The target was an immunoglobulin V-set domain-containing protein from Percomorphaceae, a group of fishes. The binding site lay in its loops, comprising N48 to K54, E73, and D111 to Y114.

Target sequence: MKTPGVFFSCAILRLFYLAGSLQLTCDKAGITAHIGGEFVLACNYDTNRFRFSKKYWCRGDSSRTCEILADSERIHKTGRSIIVDAGRRGLYVKVTNLQFDDTGAYWVGIDKVYADIMTSVSVVITEGKTTFFLMISLERVHQLVCYHIIPNIYVLH

Starting 87-residue minibinder: MDRKAVRYLRRALRFVLETGEEVDDRSILYGAELAIHAGLSEEEVRRILREEYREFVRESGDREARRRYKKFLRRLLRAYREVKRRQ

The predicted pose of the binder on its target:
């Protein structure tokens, strides 16, 4: 009997990476986050080849026409997104002050001759906190305790 | 495109100059492959790297970086010639 299935997810993710390892993989293919919040996406890539290639975060249904929101070679932020290339320590995308219209299809990409290396990320922004105000009954107060007061400090609110 | 190859080479050299660490042999080989794919001659590769080195020295004043620059250039040009020979 496997005692901690959920708590072994880090080990399972490492096995997944080894078994399906490709040139670029990220810890999530889908992100759900709250309006006004933020998220961090952690990725790994073949640092032996692409250490010095440009990395980018872009938005659009098609990888060929997506709009670049951040890239690893620009020093300053031009919006609410940043991508940081830490080499062997990982490739990180952070998006802050999330808004409902941030819902959509996104890509993490690495410059490469002929075809870039890209992986898709689906982002959904929810009204988690707004649901908070729609309920006036005592039972809904108990559900708010479950959603909000059991604070997951990893989420950063 | 030539910009992707030039950018890769400049960034790889800048890493060596700034950190003093060596680039992995596979990254050197990839840089050489990019240069050849971009149609850069050996002379053009030397010029690109010399320009990056001179810019680094101007910014930092670190003339001891010359040894790291020459080692990087030697490693890269060796890989460049090996890739060309295989074609």
């Amino acid at each position: 009997m496997k005692t901690p299935g959920v708590f072994f997810s880090c080990a399972i993710l490492r096995l997944f990476y080894l078994a399906g390892s490709l040139q670029l993989t990220c810890d999530k293919a889908g992100i759900t986050a709250h309006i006004g919040g933020e998220f961090v996406l952690a990725c790994n890539y073949d640092t032996n080849r692409f250490r010095f290639s440009k990395k980018y975060w872009c938005r659009g249904d098609s990888s060929r026409t997506c709009e670049i929101l951040a890239d690893s070679e620009r020093i300053h932020k031009t919006g609410r997104s940043i991508i940081v290339d830490a080499g062997r320590r990982g490739l990180y995308v952070k998006v802050t002050n999330l808004q409902f219209d941030d819902t959509g299809a996104y890509w993490v990409g690495i410059d490469k001759v002929y075809a870039d290396i890209m992986t898709s990320v689906s982002v959904v922004i929810t009204e988690g906190k707004t649901t908070f105000f729609l309920m006036i009954s005592l039972e809904r107060v108990h559900q708010l305790v479950c959603y909000h007061i059991i604070p997951n400090i990893y989420v950063l609110h | 495109m030539d910009r992707k190859a030039v950018r890769y080479l400049r960034r790889a050299l800048r890493f060596v100059l700034e950190t003093g660490e060596e680039v992995d042999d596979r990254s050197i080989l990839y840089g050489a492959e990019l240069a050849i794919h971009a149609g850069l001659s050996e002379e053009e590769v030397r010029r690109i790297l010399r320009e990056e080195y001179r810019e680094f020295v101007r910014e930092s004043g670190d003339r001891e970086a010359r040894r790291r620059y020459k080692k990087f250039l030697r490693r890269l040009l060796r890989a460049y010639r090996e890739v060309k020979r295989r074609q």

None of the binders was made or assayed, and all structures and outcomes were computed. Each trial changed the binder and was compared with the parent sequence, the best design up to that point.

## Trial 1

Y8F, S27Q, Y30A and H37A were combined. Y8 and S27 had hydrogen-bonded to the target backbone and touched target F52, Y30 had rested on target R49 and F50, and H37 on target V113 and Y114. Predicted affinity was much lower. No reliable pose emerged, perhaps because several contacts were disturbed at once.

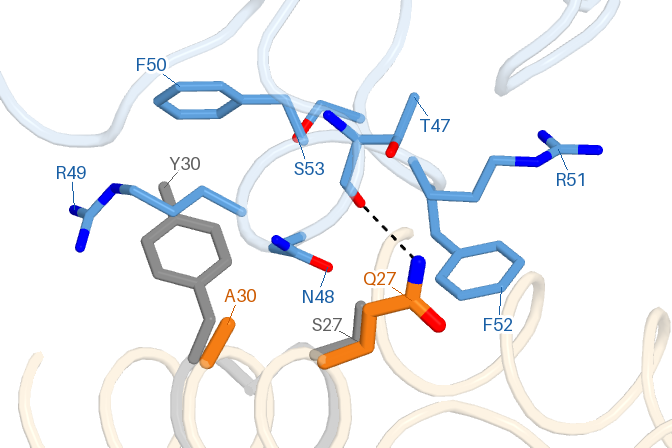
S27Q and Y30A beside target T47 to S53, with old side chains gray, new ones orange and target residues blue. Here and below, any dashes link polar atoms that lie close in one sampled model; the description keeps to bonds found in a majority of the models.

## Trial 2

R7M, A12I and S27D altered a salt bridge partner of target E73 and D111, a neighbor of target F52, and a hydrogen-bond partner of target N48, respectively. The calculation strongly disfavored the variant. It could not be placed with confidence, and crowding around target F52 was one possible cause.

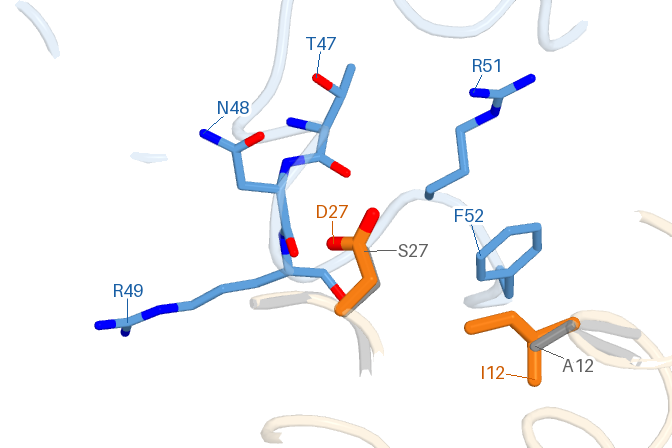
S27D and A12I overlaid on the parent pose near target N48, R49 and F52.

## Trial 3

D24A changed a binder loop residue that only grazed target N48. It came out ahead in the prediction and was carried forward. Alanine settled against that asparagine, possibly because a small, uncharged group was easier to bury there.

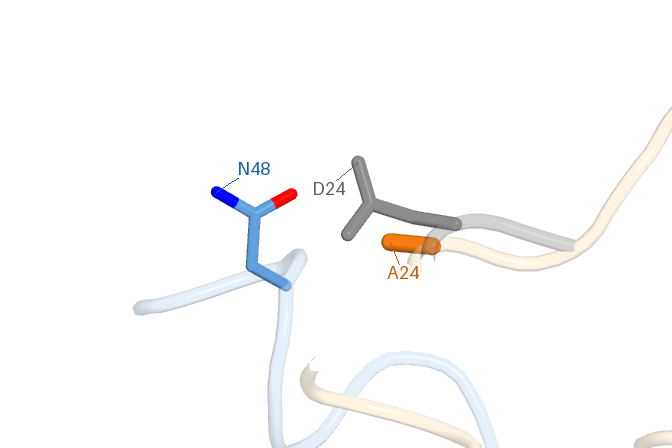
D24A beside target N48.

## Trial 4

K4D reversed a charge in the first helix, where lysine had touched target D111 and paired with target D116. It was predicted to impair binding severely. No dependable pose remained, probably because the aspartate was repelled by this acidic patch.

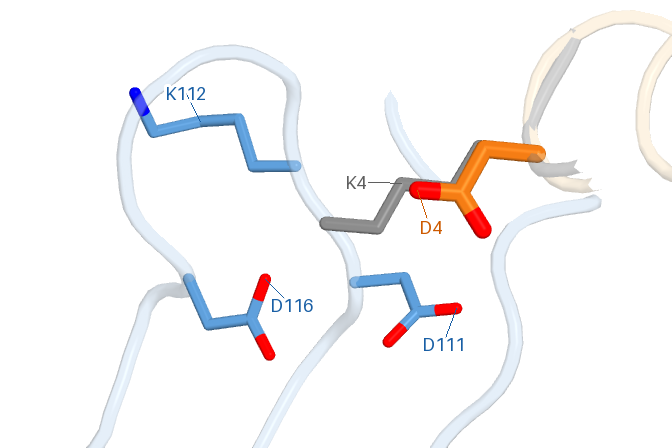
K4D overlaid on the parent pose near target D111, K112 and D116.

## Trial 5

R11S shortened a first-helix side chain that lay against target F52 and E73, near the like-charged target R51. The variant fell far behind in the prediction. Its placement was uncertain, and serine was presumably too short to replace those contacts.

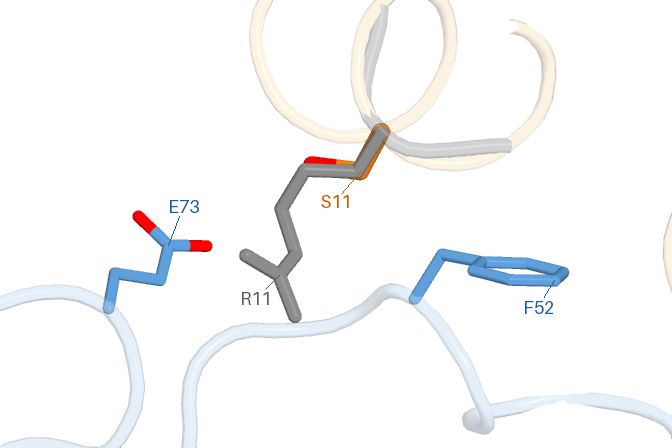
R11S overlaid on the parent pose near target F52 and E73.

## Trial 6

L29E affected a second-helix residue with no consistent target contact. Computed affinity dropped sharply. No convincing pose was found, a result the contacts did not explain.

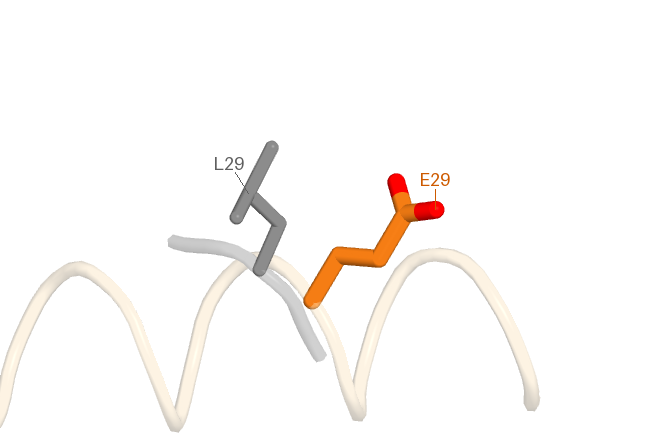
L29E overlaid on the parent pose, with no target residue close enough to show.

## Trial 7

R11Q, F15Y and L34M were introduced together. R11 had touched target F52 and E73, F15 target F52, and L34 target V113. The combination was inferior by the score. All three replacements kept their hydrophobic contacts, but Q11 no longer reached target E73, which may have accounted for the loss.

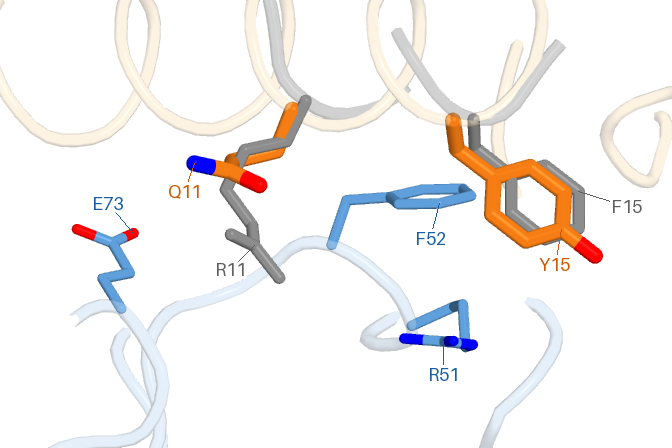
R11Q and F15Y near target R51, F52 and E73.

## Trial 8

R7D, R11K, L29E and Y30E came next. R7 had paired with target E73 while lying near the positive target K54. R11 had touched target F52 and E73, Y30 had covered target R49 and F50, and L29 had lacked a stable contact. The calculation favored the set, and all four were retained.

K11 formed a salt bridge with target E73 and still touched F52. E30 paired with target R49 and hydrogen-bonded to the target V113 backbone. These pairings plausibly outweighed the placement of D7 near the like-charged target E73. E29 still made no steady contact, and its tolerance here, unlike in trial 6, was unexplained.

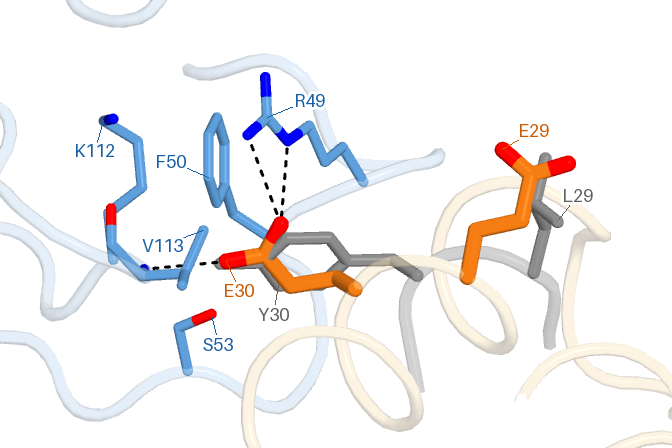
Y30E and L29E, with target R49, F50, K112 and V113.

## Trial 9

R26G, S27A and L34V trimmed the second helix. R26 had paired with target D46 and touched target N48 and the like-charged R49. S27 had hydrogen-bonded to target N48 and touched F52, and L34 had rested on target V113. Predicted affinity was higher, and this variant became the parent sequence.

A27 kept the backbone-to-backbone bond with target N48 and the F52 contact, whereas G26 and V34 only brushed the target. Binder K4 paired with target D111, binder E33 with target R49, and binder K11 bonded to the target F52 backbone, although binder E30 lost its bond to target V113. Removing a positive charge beside target R49 may have helped, but no substitution was isolated.

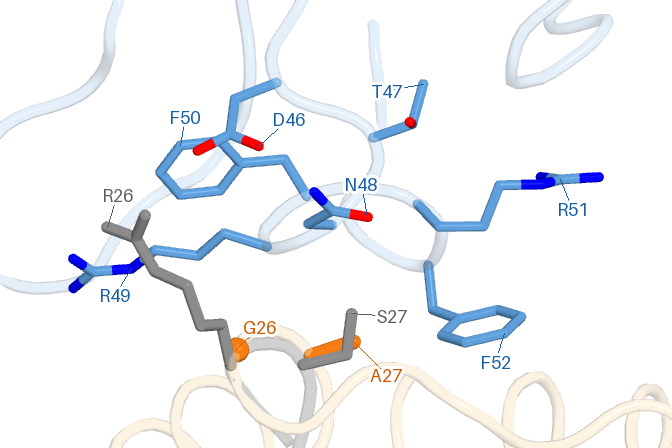
S27A and R26G beside target D46 to F52.

## Trial 10

Y8F, A12S, A24R and E33P were combined. Y8 and A12 had flanked target F52, A24 had touched target N48, and E33 had paired with target R49. The set was predicted to weaken binding greatly. No trustworthy pose resulted; among other possibilities, proline may have distorted the second helix while removing a salt bridge.

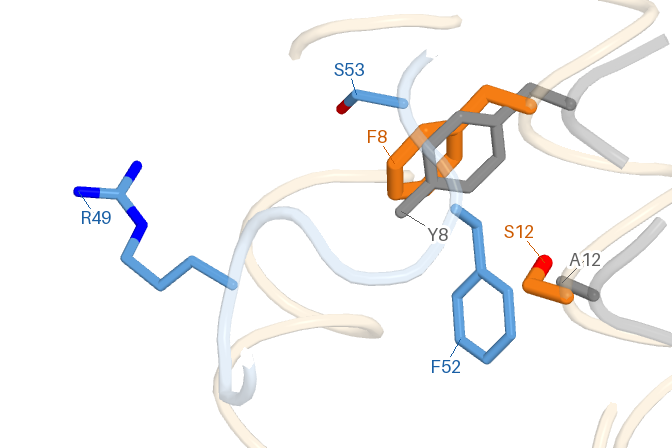
Y8F and A12S near target R49, F52 and S53.

## Trial 11

A12L, F15T, E30R and Q87W changed two neighbors of target F52, a salt bridge partner of target R49, and the noncontacting C-terminal residue. By the score, the variant was markedly inferior. Its pose was unresolved, and repulsion between binder R30 and target R49 was one likely contributor.

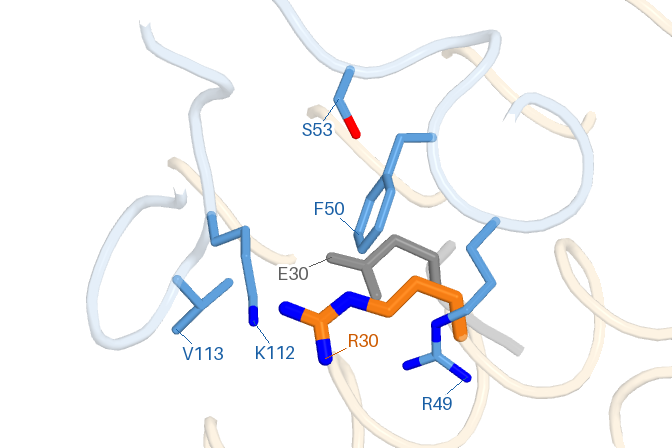
E30R near target R49, F50 and V113.

## Trial 12

K4A, D7E, F15N and E30A were applied together. K4 and E30 had paired with target D111 and R49, respectively, D7 had lain near target E73, and F15 had touched target F52. The design came out far behind in the prediction. No reliable arrangement was obtained, consistent with losing both charge pairs and an aromatic contact.

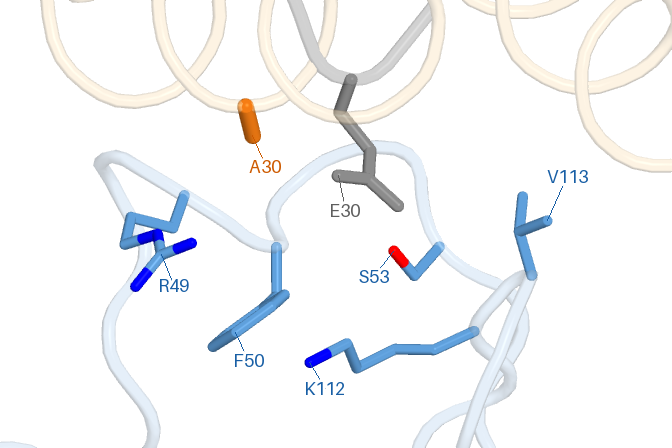
E30A near target R49, F50 and V113.

## Trial 13

Y8H, F15W and V23E replaced residues touching target F52, and A24F replaced one touching target N48. Modelled affinity was much lower. The binder shifted, with H8 reaching target V113, W15 reaching target R51, E23 pairing with target R88, and F24 scarcely meeting target N48. New polar contacts apparently did not offset losing the bonds from binder K4 to target D111 and from binder K11 to the target F52 backbone.

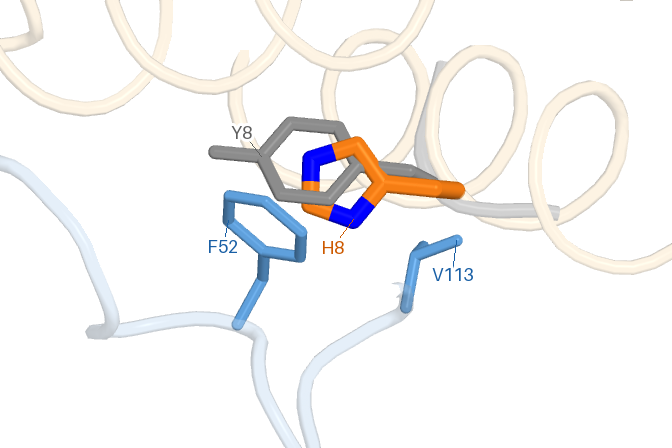
Y8H near target F52 and V113, with the parent binder overlaid on the new pose.

## Trial 14

A12N enlarged a first-helix residue lying against target F52. The calculation heavily disfavored it. N12 still touched that ring, but binder Y8 lost its contact with it and met target V113, and binder K4 lost its salt bridge to target D111. The larger, polar side chain probably disturbed a close fit.

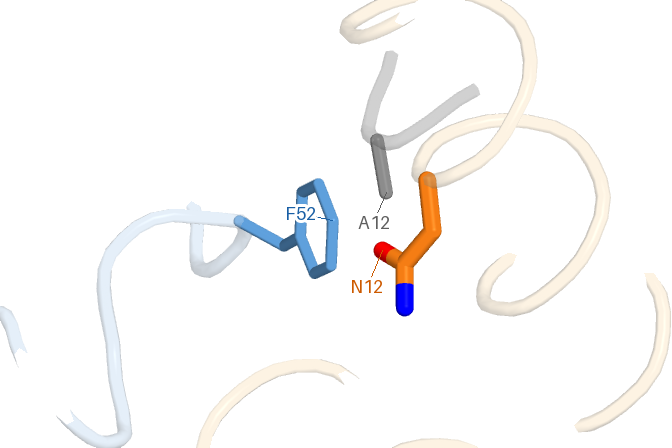
A12N beside target F52.

## Trial 15

K11R, E30D, V34L and S60Y were introduced. K11 had engaged target F52 and E73, E30 target R49 and F50, and V34 had skimmed target V113; S60, in the third helix, had no steady contact. Predicted binding was greatly impaired. R11 and D30 preserved the salt bridges, L34 met target V113, and Y60 stayed clear. D30 no longer reached target F50 and binder H37 left target Y114, but these changes hardly explained so large a drop.

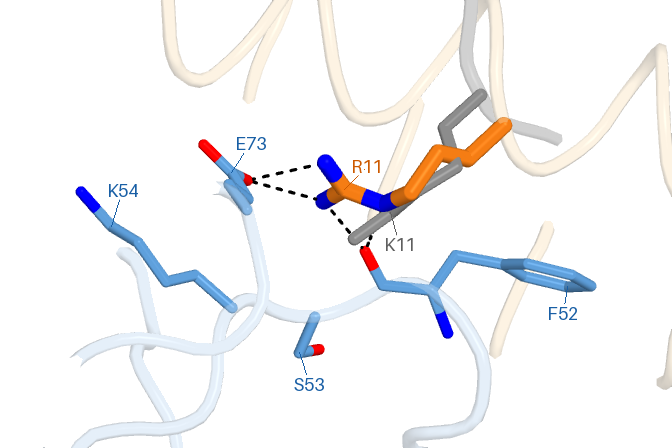
K11R near target F52, K54 and E73.

## Trial 16

Y8F, K11L and E30K changed a neighbor of target F52 and S53 and the salt bridge partners of target E73 and R49. The variant was far inferior by the score. It had no credible pose, plausibly because one pairing was removed and the other turned repulsive.

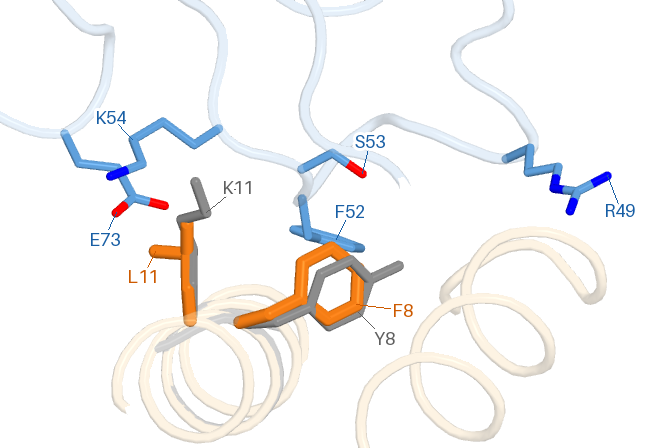
K11L and Y8F overlaid on the parent pose near target F52, S53 and E73.

## Trial 17

F15Y, G26N and E30Y were combined. F15 had touched target F52, G26 had grazed target N48 and R49, and E30 had paired with target R49 and touched F50. The variant came out behind in the prediction. Y15 kept its contact, N26 lay against target N48 and R49, and Y30 spread across target R49, F50 and K112 while bonding to the V113 backbone. The added packing apparently could not replace the lost salt bridges from binder positions 30 and 33 to target R49.

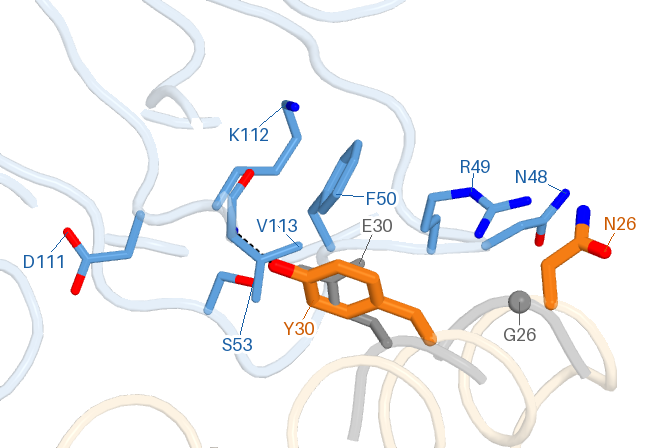
E30Y and G26N near target N48, R49, F50, K112 and V113.

## Final design and interface preferences

The best design arose in trial 9 and carried R7D, R11K, D24A, R26G, S27A, L29E, Y30E and L34V. Its predicted affinity was much higher than that of the starting design, and its interface was modelled with confidence.

Final sequence: MDRKAVDYLRKALRFVLETGEEVADGAIEEGAEVAIHAGLSEEEVRRILREEYREFVRESGDREARRRYKKFLRRLLRAYREVKRRQ

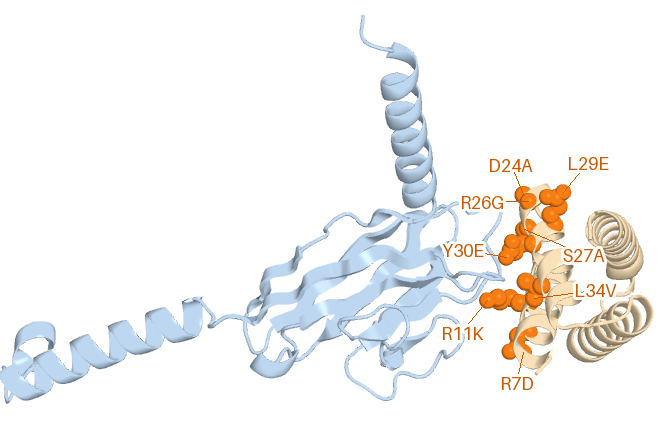
The final complex, with the target pale blue, the binder pale orange and side chains differing from the start shown as orange spheres.

The predictions favored enclosing target F52 with aromatic binder residues (Y8, F15), small nonpolar ones (A12, V23, A27) and the long side chain of K11. Target N48 was suited by binder A24 and a backbone hydrogen bond from A27, while binder H37 covered target V113 and Y114. Around this core, the calculation preferred complementary charges: binder K4 for target D111, binder K11 for target E73, and binder E30 and E33 for target R49.

Single substitutions argued against an acid at binder position 4, a short side chain at 11 and asparagine at 12, where every other replacement also occurred in a disfavored variant. Glutamate at 29 was disfavored alone but tolerated in combination. Evidence from combined substitutions was less certain, but suggested avoiding a positive charge at 30, proline at 33, and replacement of Y8 or F15.